# Design review of a minibinder against the ribonuclease P protein component

An arginine projecting from a target helix, met by a phenylalanine and two acidic side chains of the starting binder, is the most distinctive residue of this site. The target is the ribonuclease P protein component from Alphaproteobacteria, and the design is an 85-residue minibinder. All structures and binding effects described here come from computation, not measurement.

Target sequence: MSGRPALATLTKRADFVAASRAGRAGTPGFLLQARKRRETEADPTLVRVGFTCSKKVGNAVARNRAKRRLREAARTVLPEAGRPGWDYVLVGRAGATADRPYELLLGDLRRAVETVHAPKAPAP

Starting binder: MSEEEERRRLYYDIKSFLEQFISLAREFGAEDLKEKGERLLREVERAYREEDPSLETLRRFKERAEDLSAEFFTKEIMGEGSFDQ

Predicted structure:
């Protein structure tokens, strides 16, 4: 059982802005954004992930703790659940990201990834 | 997919995107951006109901909705020093 996609980190502001234009799923612990890259954007076999926080999370210590917890969750979930050629951005929320039990954050992320990739219900 | 079906799918995609955006802007207390989203949603709904918009017109609505979301994230979420690295 090999073949998990490589997980890389988003570092450019432009990639975060692009993700903000794309589909999203909210969870109690954070907000997930997911964007399919064009074929010319980076290695199509990569799953990429970025981390940011709402300004309301607090000071640098609070923001770094929130991002660290999201990074840990992403390293656990996205190698299995992420799709090659996609960018994911996890956005930390005030209080919840730092305080929510870690196992619940993992479940949040698994469900959020399922949601952003789910077929849409037929339009009424 | 027929063009009619593609237009209908695109309309509901835009509507869903804006409804999610409005909810998010409300949660963050971004009242000006929430109101911009609400006005755009009403404009899109009216156009769809009354003007039978082309795919091109719907794509322009989608671009405007995405611009609002990017503006929101830039101002409210990603501020200077907010992202990894």
């Amino acid at each position: 059982m090999s073949g998990r996609p490589a997980l890389a980190t988003l570092t450019k502001r432009a990639d975060f802005v692009a993700a903000s234009r794309a589909g999203r799923a909210g969870t109690p612990g954070f907000l997930l954004q997911a964007r399919k890259r064009r074929e010319t954007e980076a290695d199509p076999t990569l799953v990429r992930v970025g981390f940011t926080c709402s300004k309301k999370v607090g000071n640098a210590v609070a923001r770094n703790r929130a991002k660290r917890r999201l990074r840990e969750a992403a390293r656990t979930v996205l190698p299995e659940a992420g799709r090659p050629g996609w960018d994911y951005v996890l956005v930390g929320r005030a209080g919840a990201t730092a305080d929510r039990p870690y196992e619940l954050l993992l479940g949040d992320l698994r469900r959020a990834v399922e949601t952003v990739h789910a077929p849409k219900a037929p339009a009424p | 997919m027929s063009e009619e079906e593609e237009r209908r799918r695109l309309y509901y995609d835009i509507k869903s995107f804006l409804e999610q955006f409005i909810s998010l802007a409300r949660e963050f207390g971004a009242e000006d951006l929430k109101e911009k989203g609400e006005r755009l949603l009403r404009e899109v709904e009216r156009a769809y109901r009354e003007e039978d918009p082309s795919l091109e017109t719907l794509r322009r609505f989608k671009e405007r909705a995405e611009d609002l979301s990017a503006e929101f994230f830039t101002k409210e979420i990603m501020g200077e020093g907010s992202f990894d690295q």

That arginine is target R21. The binder approaches the site with helix 1, helix 3 and a C-terminal loop. Each trial alters the parent sequence, meaning the best design so far, and is judged against it.

Trial 1. F28Q in helix 1 is paired with K75W in helix 3. F28 rests against target S54 and makes a backbone hydrogen bond to target K56, while the backbone of K75 bonds to target K55. In terms of predicted binding, the pair is a large step backward from the parent sequence, which stays in place. The variant cannot be positioned reliably on the target, so there are no contacts to explain the loss, and neither substitution can be blamed alone.

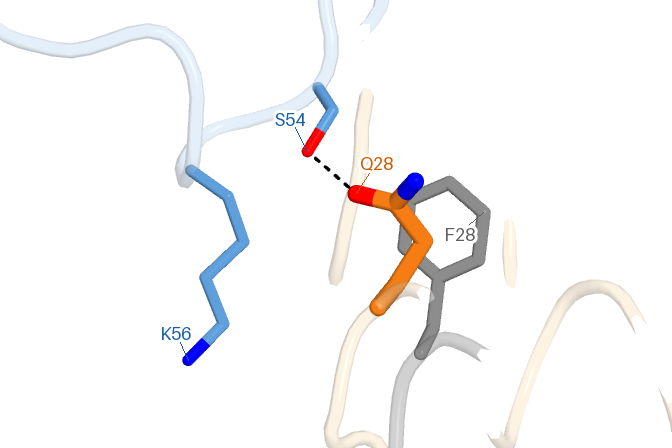
F28Q is shown with the old side chain in gray, the new one in orange, and target S54 and K56 in blue. Dashes in these pictures mark polar contacts in a single prediction; a bond that most other predictions lack is treated as absent in the text.

Trial 2. F83Y adds a hydroxyl to a ring in the C-terminal loop that lies against target R13 and F16. With F83Y in place, the binder is predicted to outbind the parent sequence, and the substitution is carried forward. Tyrosine keeps both partners. Elsewhere, binder F28 meets target K56 and the backbone of binder G81 bonds to target K67, while binder K75, I77 and S82 lose contacts with target K55, V91 and T52, respectively. The gain may come from a resettling of the loop around a more polar ring.

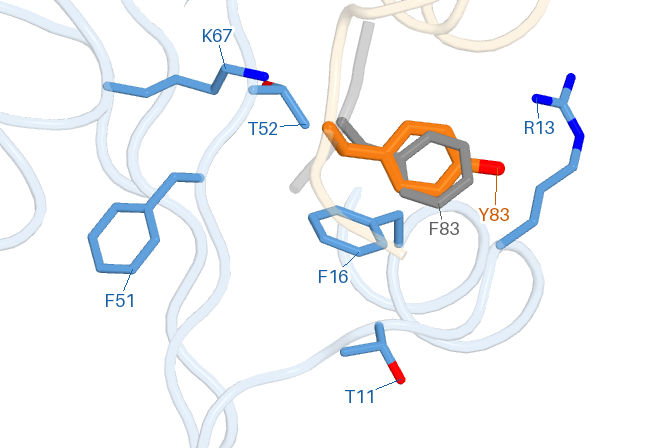
F83Y is shown with target T11, R13, F16, F51, T52 and K67.

Trial 3. S82T adds a methyl group to a loop serine whose backbone pairs with that of target C53. Due to S82T, the modelled interaction is undermined, and serine stays. Threonine preserves the pairing, adds a backbone hydrogen bond to target T52 and touches target C53 and S54. Binder D84 also pairs with the backbone of target F51, but binder M78 loses its backbone bond to target R13. A branched side chain may strain the loop, although the contacts alone do not account for the loss.

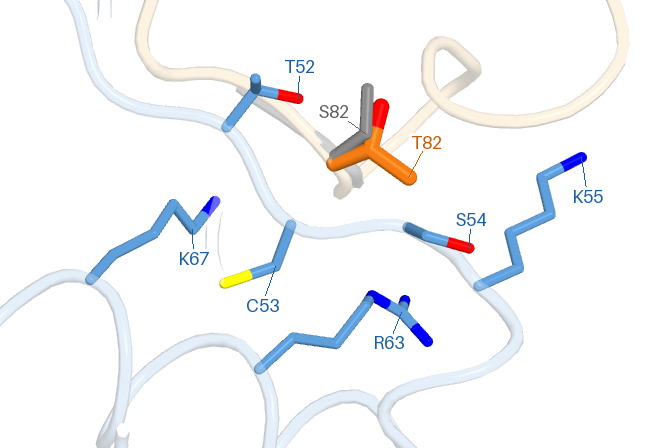
S82T is shown with nearby target residues, including T52, C53 and S54.

Trial 4. F17W enlarges a helix 1 ring lying against target R21 and R24, and F73G removes a helix 3 ring that contacts target S20, Q33 and V91. When binding is computed for this variant, the result is a large loss relative to the parent sequence, and neither substitution is kept. W17 retains its partners and adds target A22 and a backbone bond to target R24, whereas G73 only grazes target S20. Glycine probably leaves a cavity and loosens the helix, but its effect is not separated from that of the tryptophan.

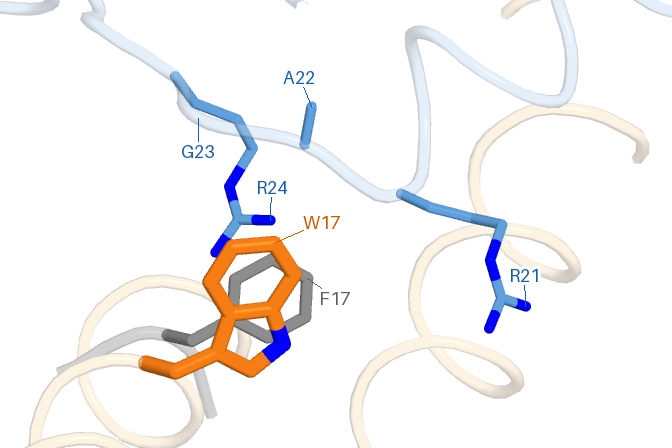
F17W is shown with target R21, A22, G23 and R24.

Trial 5. Y12Q replaces a helix 1 tyrosine resting on target A123 and P124, and A70Q lengthens a helix 3 alanine that scarcely reaches target V17, S20 and R21. In terms of predicted binding, the pair is neither a gain nor a loss, so the parent sequence stands. Q12 keeps only a faint contact with target A123. Q70 lies against target V17 and R21 and hydrogen-bonds to the arginine, and binder T74 also meets V17. A gain at one position may offset a loss at the other, or both may matter little.

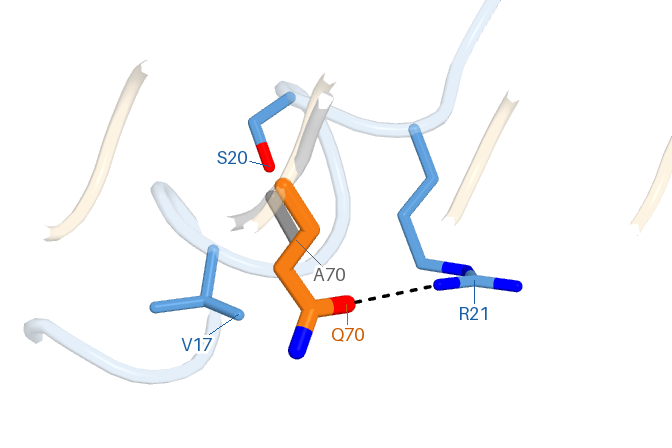
A70Q is shown with target V17, S20 and R21.

Trial 6. S82A removes the hydroxyl from the loop serine paired with target C53. With S82A in place, the binder is expected to underperform the parent sequence, and the substitution is dropped. The backbone pairing survives and binder I77 gains contact with target V91, so the contacts offer no clear cause. Since threonine also falls short, the position may need a side chain that is both polar and unbranched.

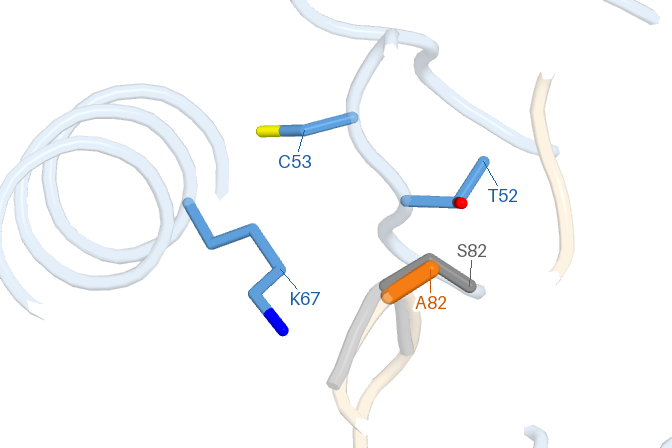
S82A is shown with target T52, C53 and K67.

Trial 7. E80Q neutralizes a loop glutamate that only brushes target K55. Due to E80Q, the predicted interaction is weakened, and glutamate stays. Q80 makes a marginal contact with target R63. Binder K75 and I77 regain their contacts with target K55 and V91, while binder M78 loses its backbone bond to target R13. A plausible reading is that a negative charge helps near this basic surface even without a salt bridge.

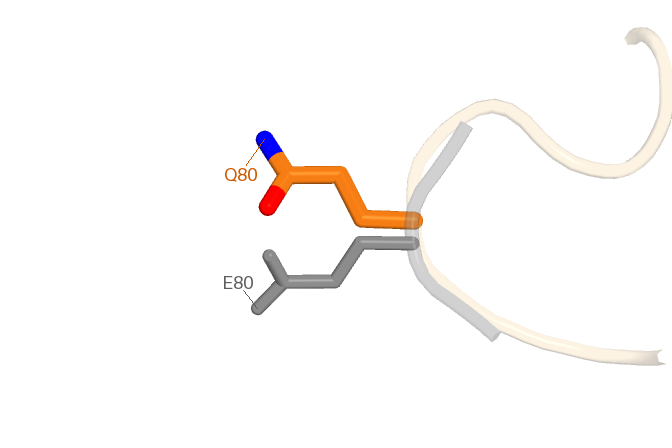
E80Q is shown with no target residue close enough to be drawn.

Trial 8. Q85Y puts a ring on the binder's last residue, where glutamine lightly touches target T11. Computed binding for this variant shows a loss relative to the parent sequence, which is retained. Tyrosine sits more fully against T11, and the contacts of binder K75, I77 and M78 shift as in trial 7. Seating a bulky terminal ring may pull the rest of the loop into a less favorable position.

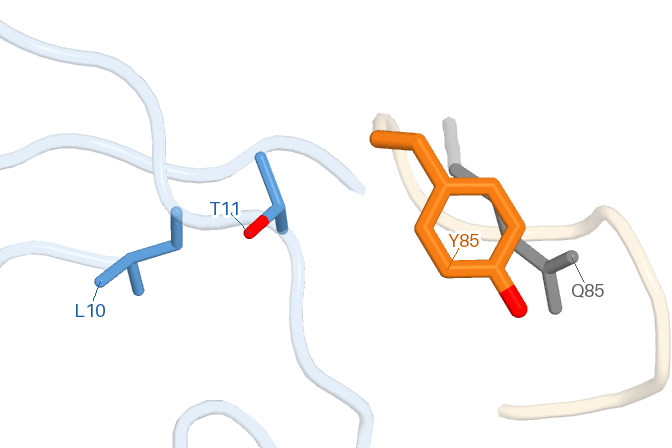
Q85Y is shown with target L10 and T11.

Trial 9. D67P replaces a helix 3 aspartate that forms a salt bridge with target R21. In terms of modelled binding, D67P is a step backward from the parent sequence and is set aside. Proline hardly reaches the arginine, binder M78 loses contact with target V17, and binder R8 and Y12 shift along the target's C-terminal tail. The missing charge pair is a likely cause, as is the tendency of proline, which lacks a backbone amide hydrogen, to disrupt a helix.

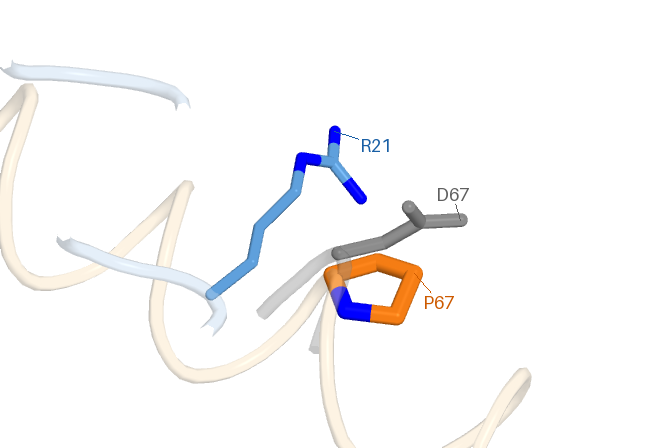
D67P is shown with target R21.

Trial 10. A70K places a lysine in helix 3, where alanine makes only glancing contact with target V17, S20 and R21. With A70K in place, the binder is predicted to underperform the parent sequence, so alanine remains. Lysine lies against target V17 and R21, as glutamine does in trial 5, but lacks the hydrogen bond. Bringing a positive charge beside the arginine probably costs more than the added contact returns.

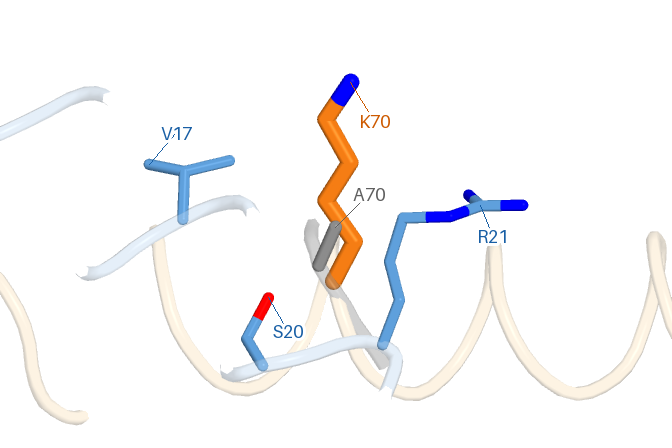
A70K is shown with target V17, S20 and R21.

Trial 11. M78L changes a loop methionine that contacts target R13, F16 and V17 and bonds to R13 through its backbone. Due to M78L, the computed interaction is reinforced, and leucine joins Y83 in the parent sequence. L78 keeps the backbone bond and the contacts with target F16 and V17, while its side chain trades target R13 for T52. Leucine is more compact and less flexible than methionine, which may suit this largely nonpolar patch.

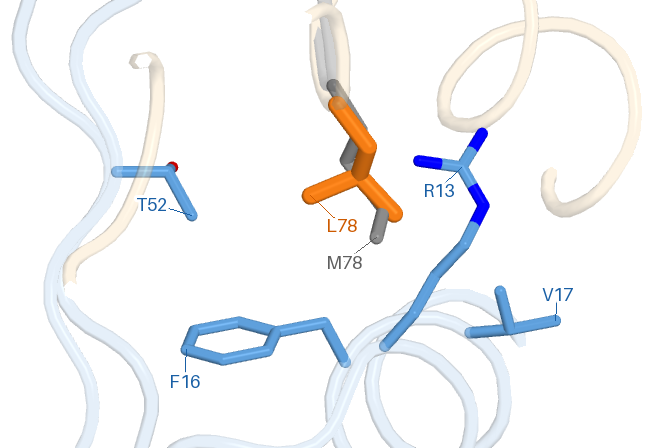
M78L is shown with target R13, F16, V17 and T52.

Trial 12. L78F puts an aromatic ring in place of the leucine that now sits against target F16, V17 and T52. When binding is modelled for this variant, the result is a loss relative to the parent sequence, and leucine stays. F78 touches target R13, F16 and V17 but gives up both target T52 and the backbone bond to R13, while binder Y83 picks up T52. Taken with methionine, this suggests that shape counts for more here than hydrophobic bulk.

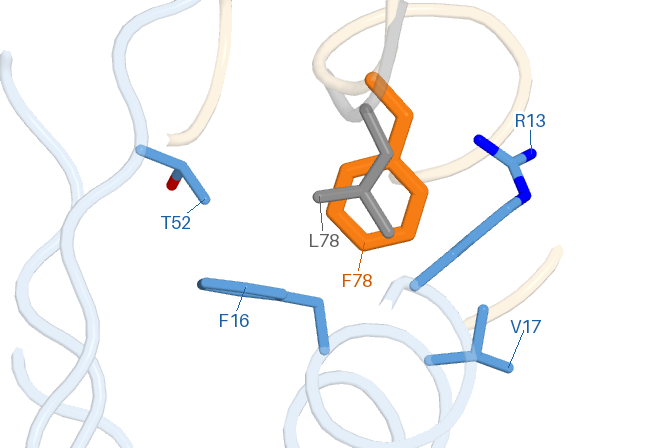
L78F is shown with target R13, F16, V17 and T52.

Trial 13. E66Q neutralizes a helix 3 glutamate salt-bridged to target R21, and Q85K adds a positive charge at the terminal residue that skims target T11. In terms of expected binding, the pair is neither a gain nor a loss, and it is not adopted. Q66 still lies against R21 and now hydrogen-bonds to its backbone, while K85 remains at the fringe of T11. The new bond may stand in for the salt bridge, though opposing effects of the two substitutions cannot be excluded.

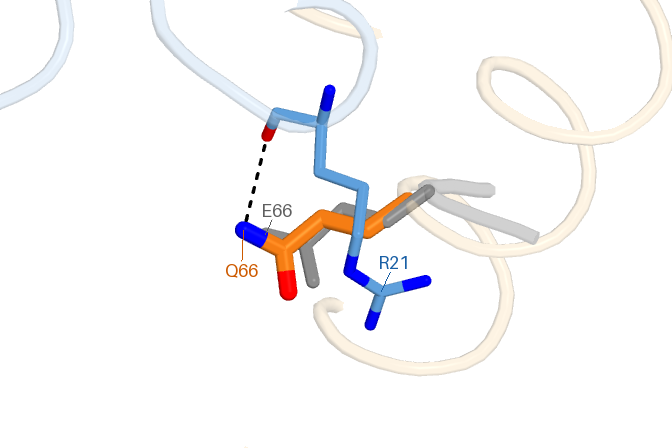
E66Q is shown with target R21.

Trial 14. L24R introduces a charge in helix 1, where leucine makes a hydrophobic contact with target L31. With L24R in place, the binder is predicted to fall far short of the parent sequence, which is kept. The new arginine ends up close to the target's own R24. Binder F17 and Q20 lose their packing against target R21 and R24, respectively, and binder E27 loses its salt bridge to target R93. Charge repulsion, together with the lost nonpolar contact, probably unseats this stretch of helix 1.

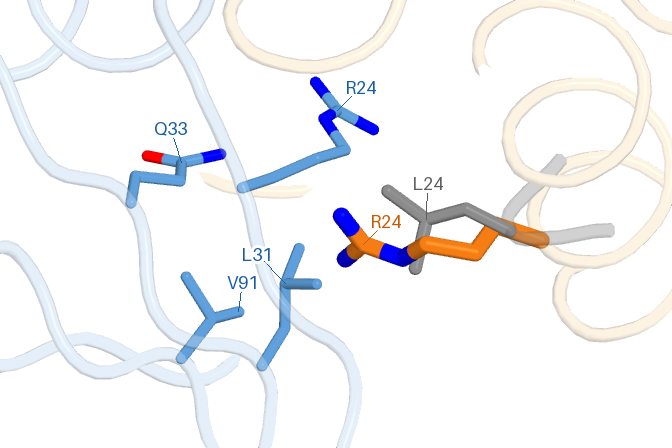
Binder L24R is shown with target R24, L31, Q33 and V91.

Trial 15. G29E adds an acidic side chain in the loop after helix 1, where glycine just reaches target K56. The modelled interaction is undisturbed by G29E, and the parent sequence is unchanged. Glutamate also makes only slight contact with K56 and forms no salt bridge. Its side chain may remain mostly in solvent.

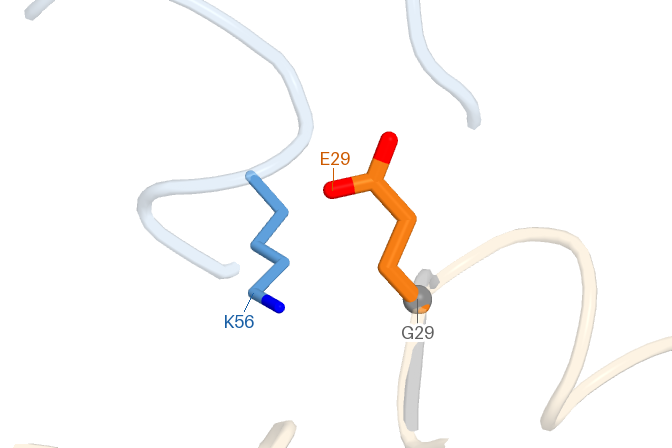
G29E is shown with target K56.

Trial 16. D13E lengthens a helix 1 aspartate that forms a salt bridge with target K120. Computed binding for this variant shows parity with the parent sequence, so aspartate stays. Glutamate makes no lasting contact with the target. The salt bridge therefore seems to contribute little, perhaps because K120 lies in a terminal loop that is likely to be mobile.

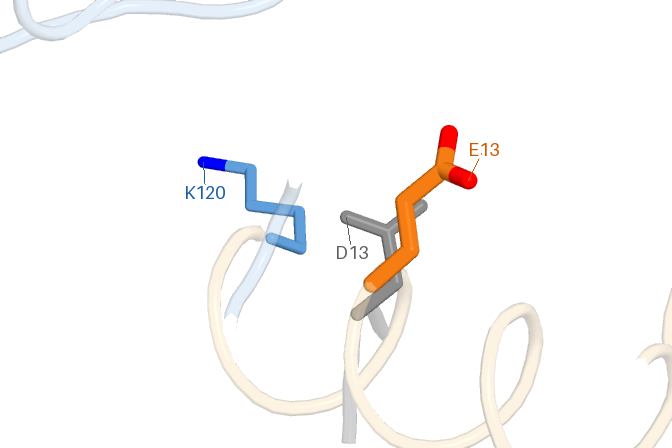
D13E is shown with target K120.

Trial 17. L24I reshapes the helix 1 leucine resting on target L31, and F73M replaces the helix 3 ring that contacts target S20, Q33 and V91. In terms of predicted binding, the pair is an improvement over the parent sequence, and both are kept. I24 holds on to target L31 and adds target R24, while M73 keeps target S20 and Q33 and exchanges V91 for F16. Binder Q20 and the backbone of binder F17 gain hydrogen bonds to target R24. Binder F28 loses its packing against target K56, and binder L78 loses target V17 and its backbone bond to target R13. The two nonpolar replacements may let the helices seat more closely, but neither can be credited alone.

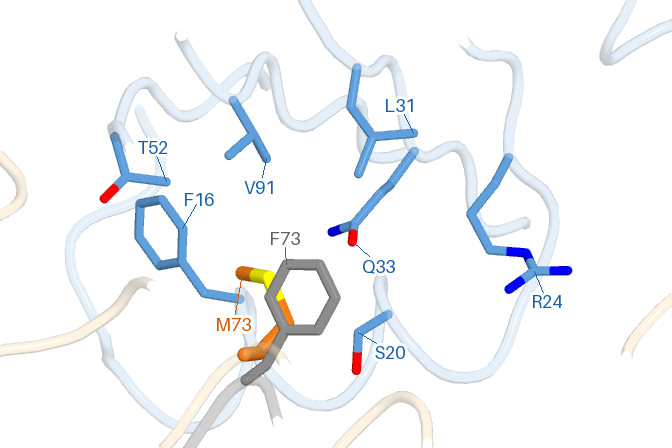
F73M is shown with surrounding target residues, including F16, S20, Q33 and V91.

The best design overall comes from trial 17 and carries L24I, F73M, M78L and F83Y. It is predicted to bind far better than the starting binder, and its interface is modelled with confidence.

Final binder: MSEEEERRRLYYDIKSFLEQFISIAREFGAEDLKEKGERLLREVERAYREEDPSLETLRRFKERAEDLSAEFMTKEILGEGSYDQ

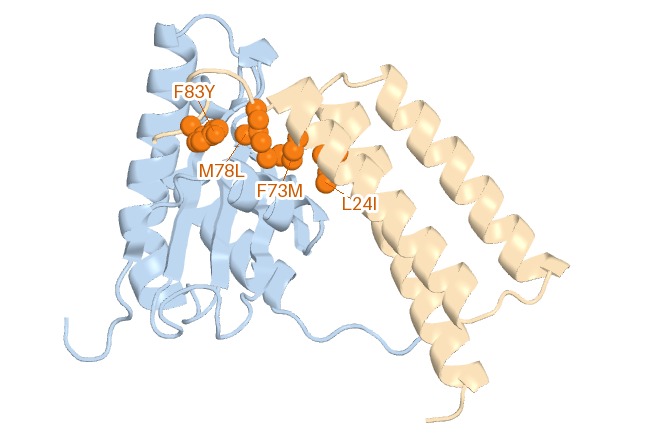
The whole final complex is shown with the target in pale blue, the binder in pale orange, and side chains that differ from the start as orange spheres.

The predictions favor a binder that meets this basic target with well-fitted nonpolar side chains bordered by acids. Around target F16, they favor leucine at binder position 78 over methionine or phenylalanine, and tyrosine at 83 over phenylalanine. Isoleucine at 24 and methionine at 73 are favored as a pair, facing target L31 and Q33. Binder F17 and Q20 engage target R24, and binder F28 and I77 cover target S54 and V91, although none of these four is tested alone. In the loop, position 82 does best with serine.

Among the acids, binder E63, E66 and D67 surround target R21, while binder E27 and D84 pair with target R93 and R71. The predictions also favor keeping binder E80 despite its scant contact, and they appear more tolerant at binder positions 13, 29 and 66. They disfavor positive charge at 24 or 70 beside the target's arginines, proline at 67, and aromatic bulk at 78 or 85. Replacing the nonpolar side chains at 28 or 73 with polar or tiny ones also looks risky, though that evidence comes only from paired substitutions. Extra contacts alone are a poor guide here, since every predicted gain comes from conservative changes to side chains already seated on the target.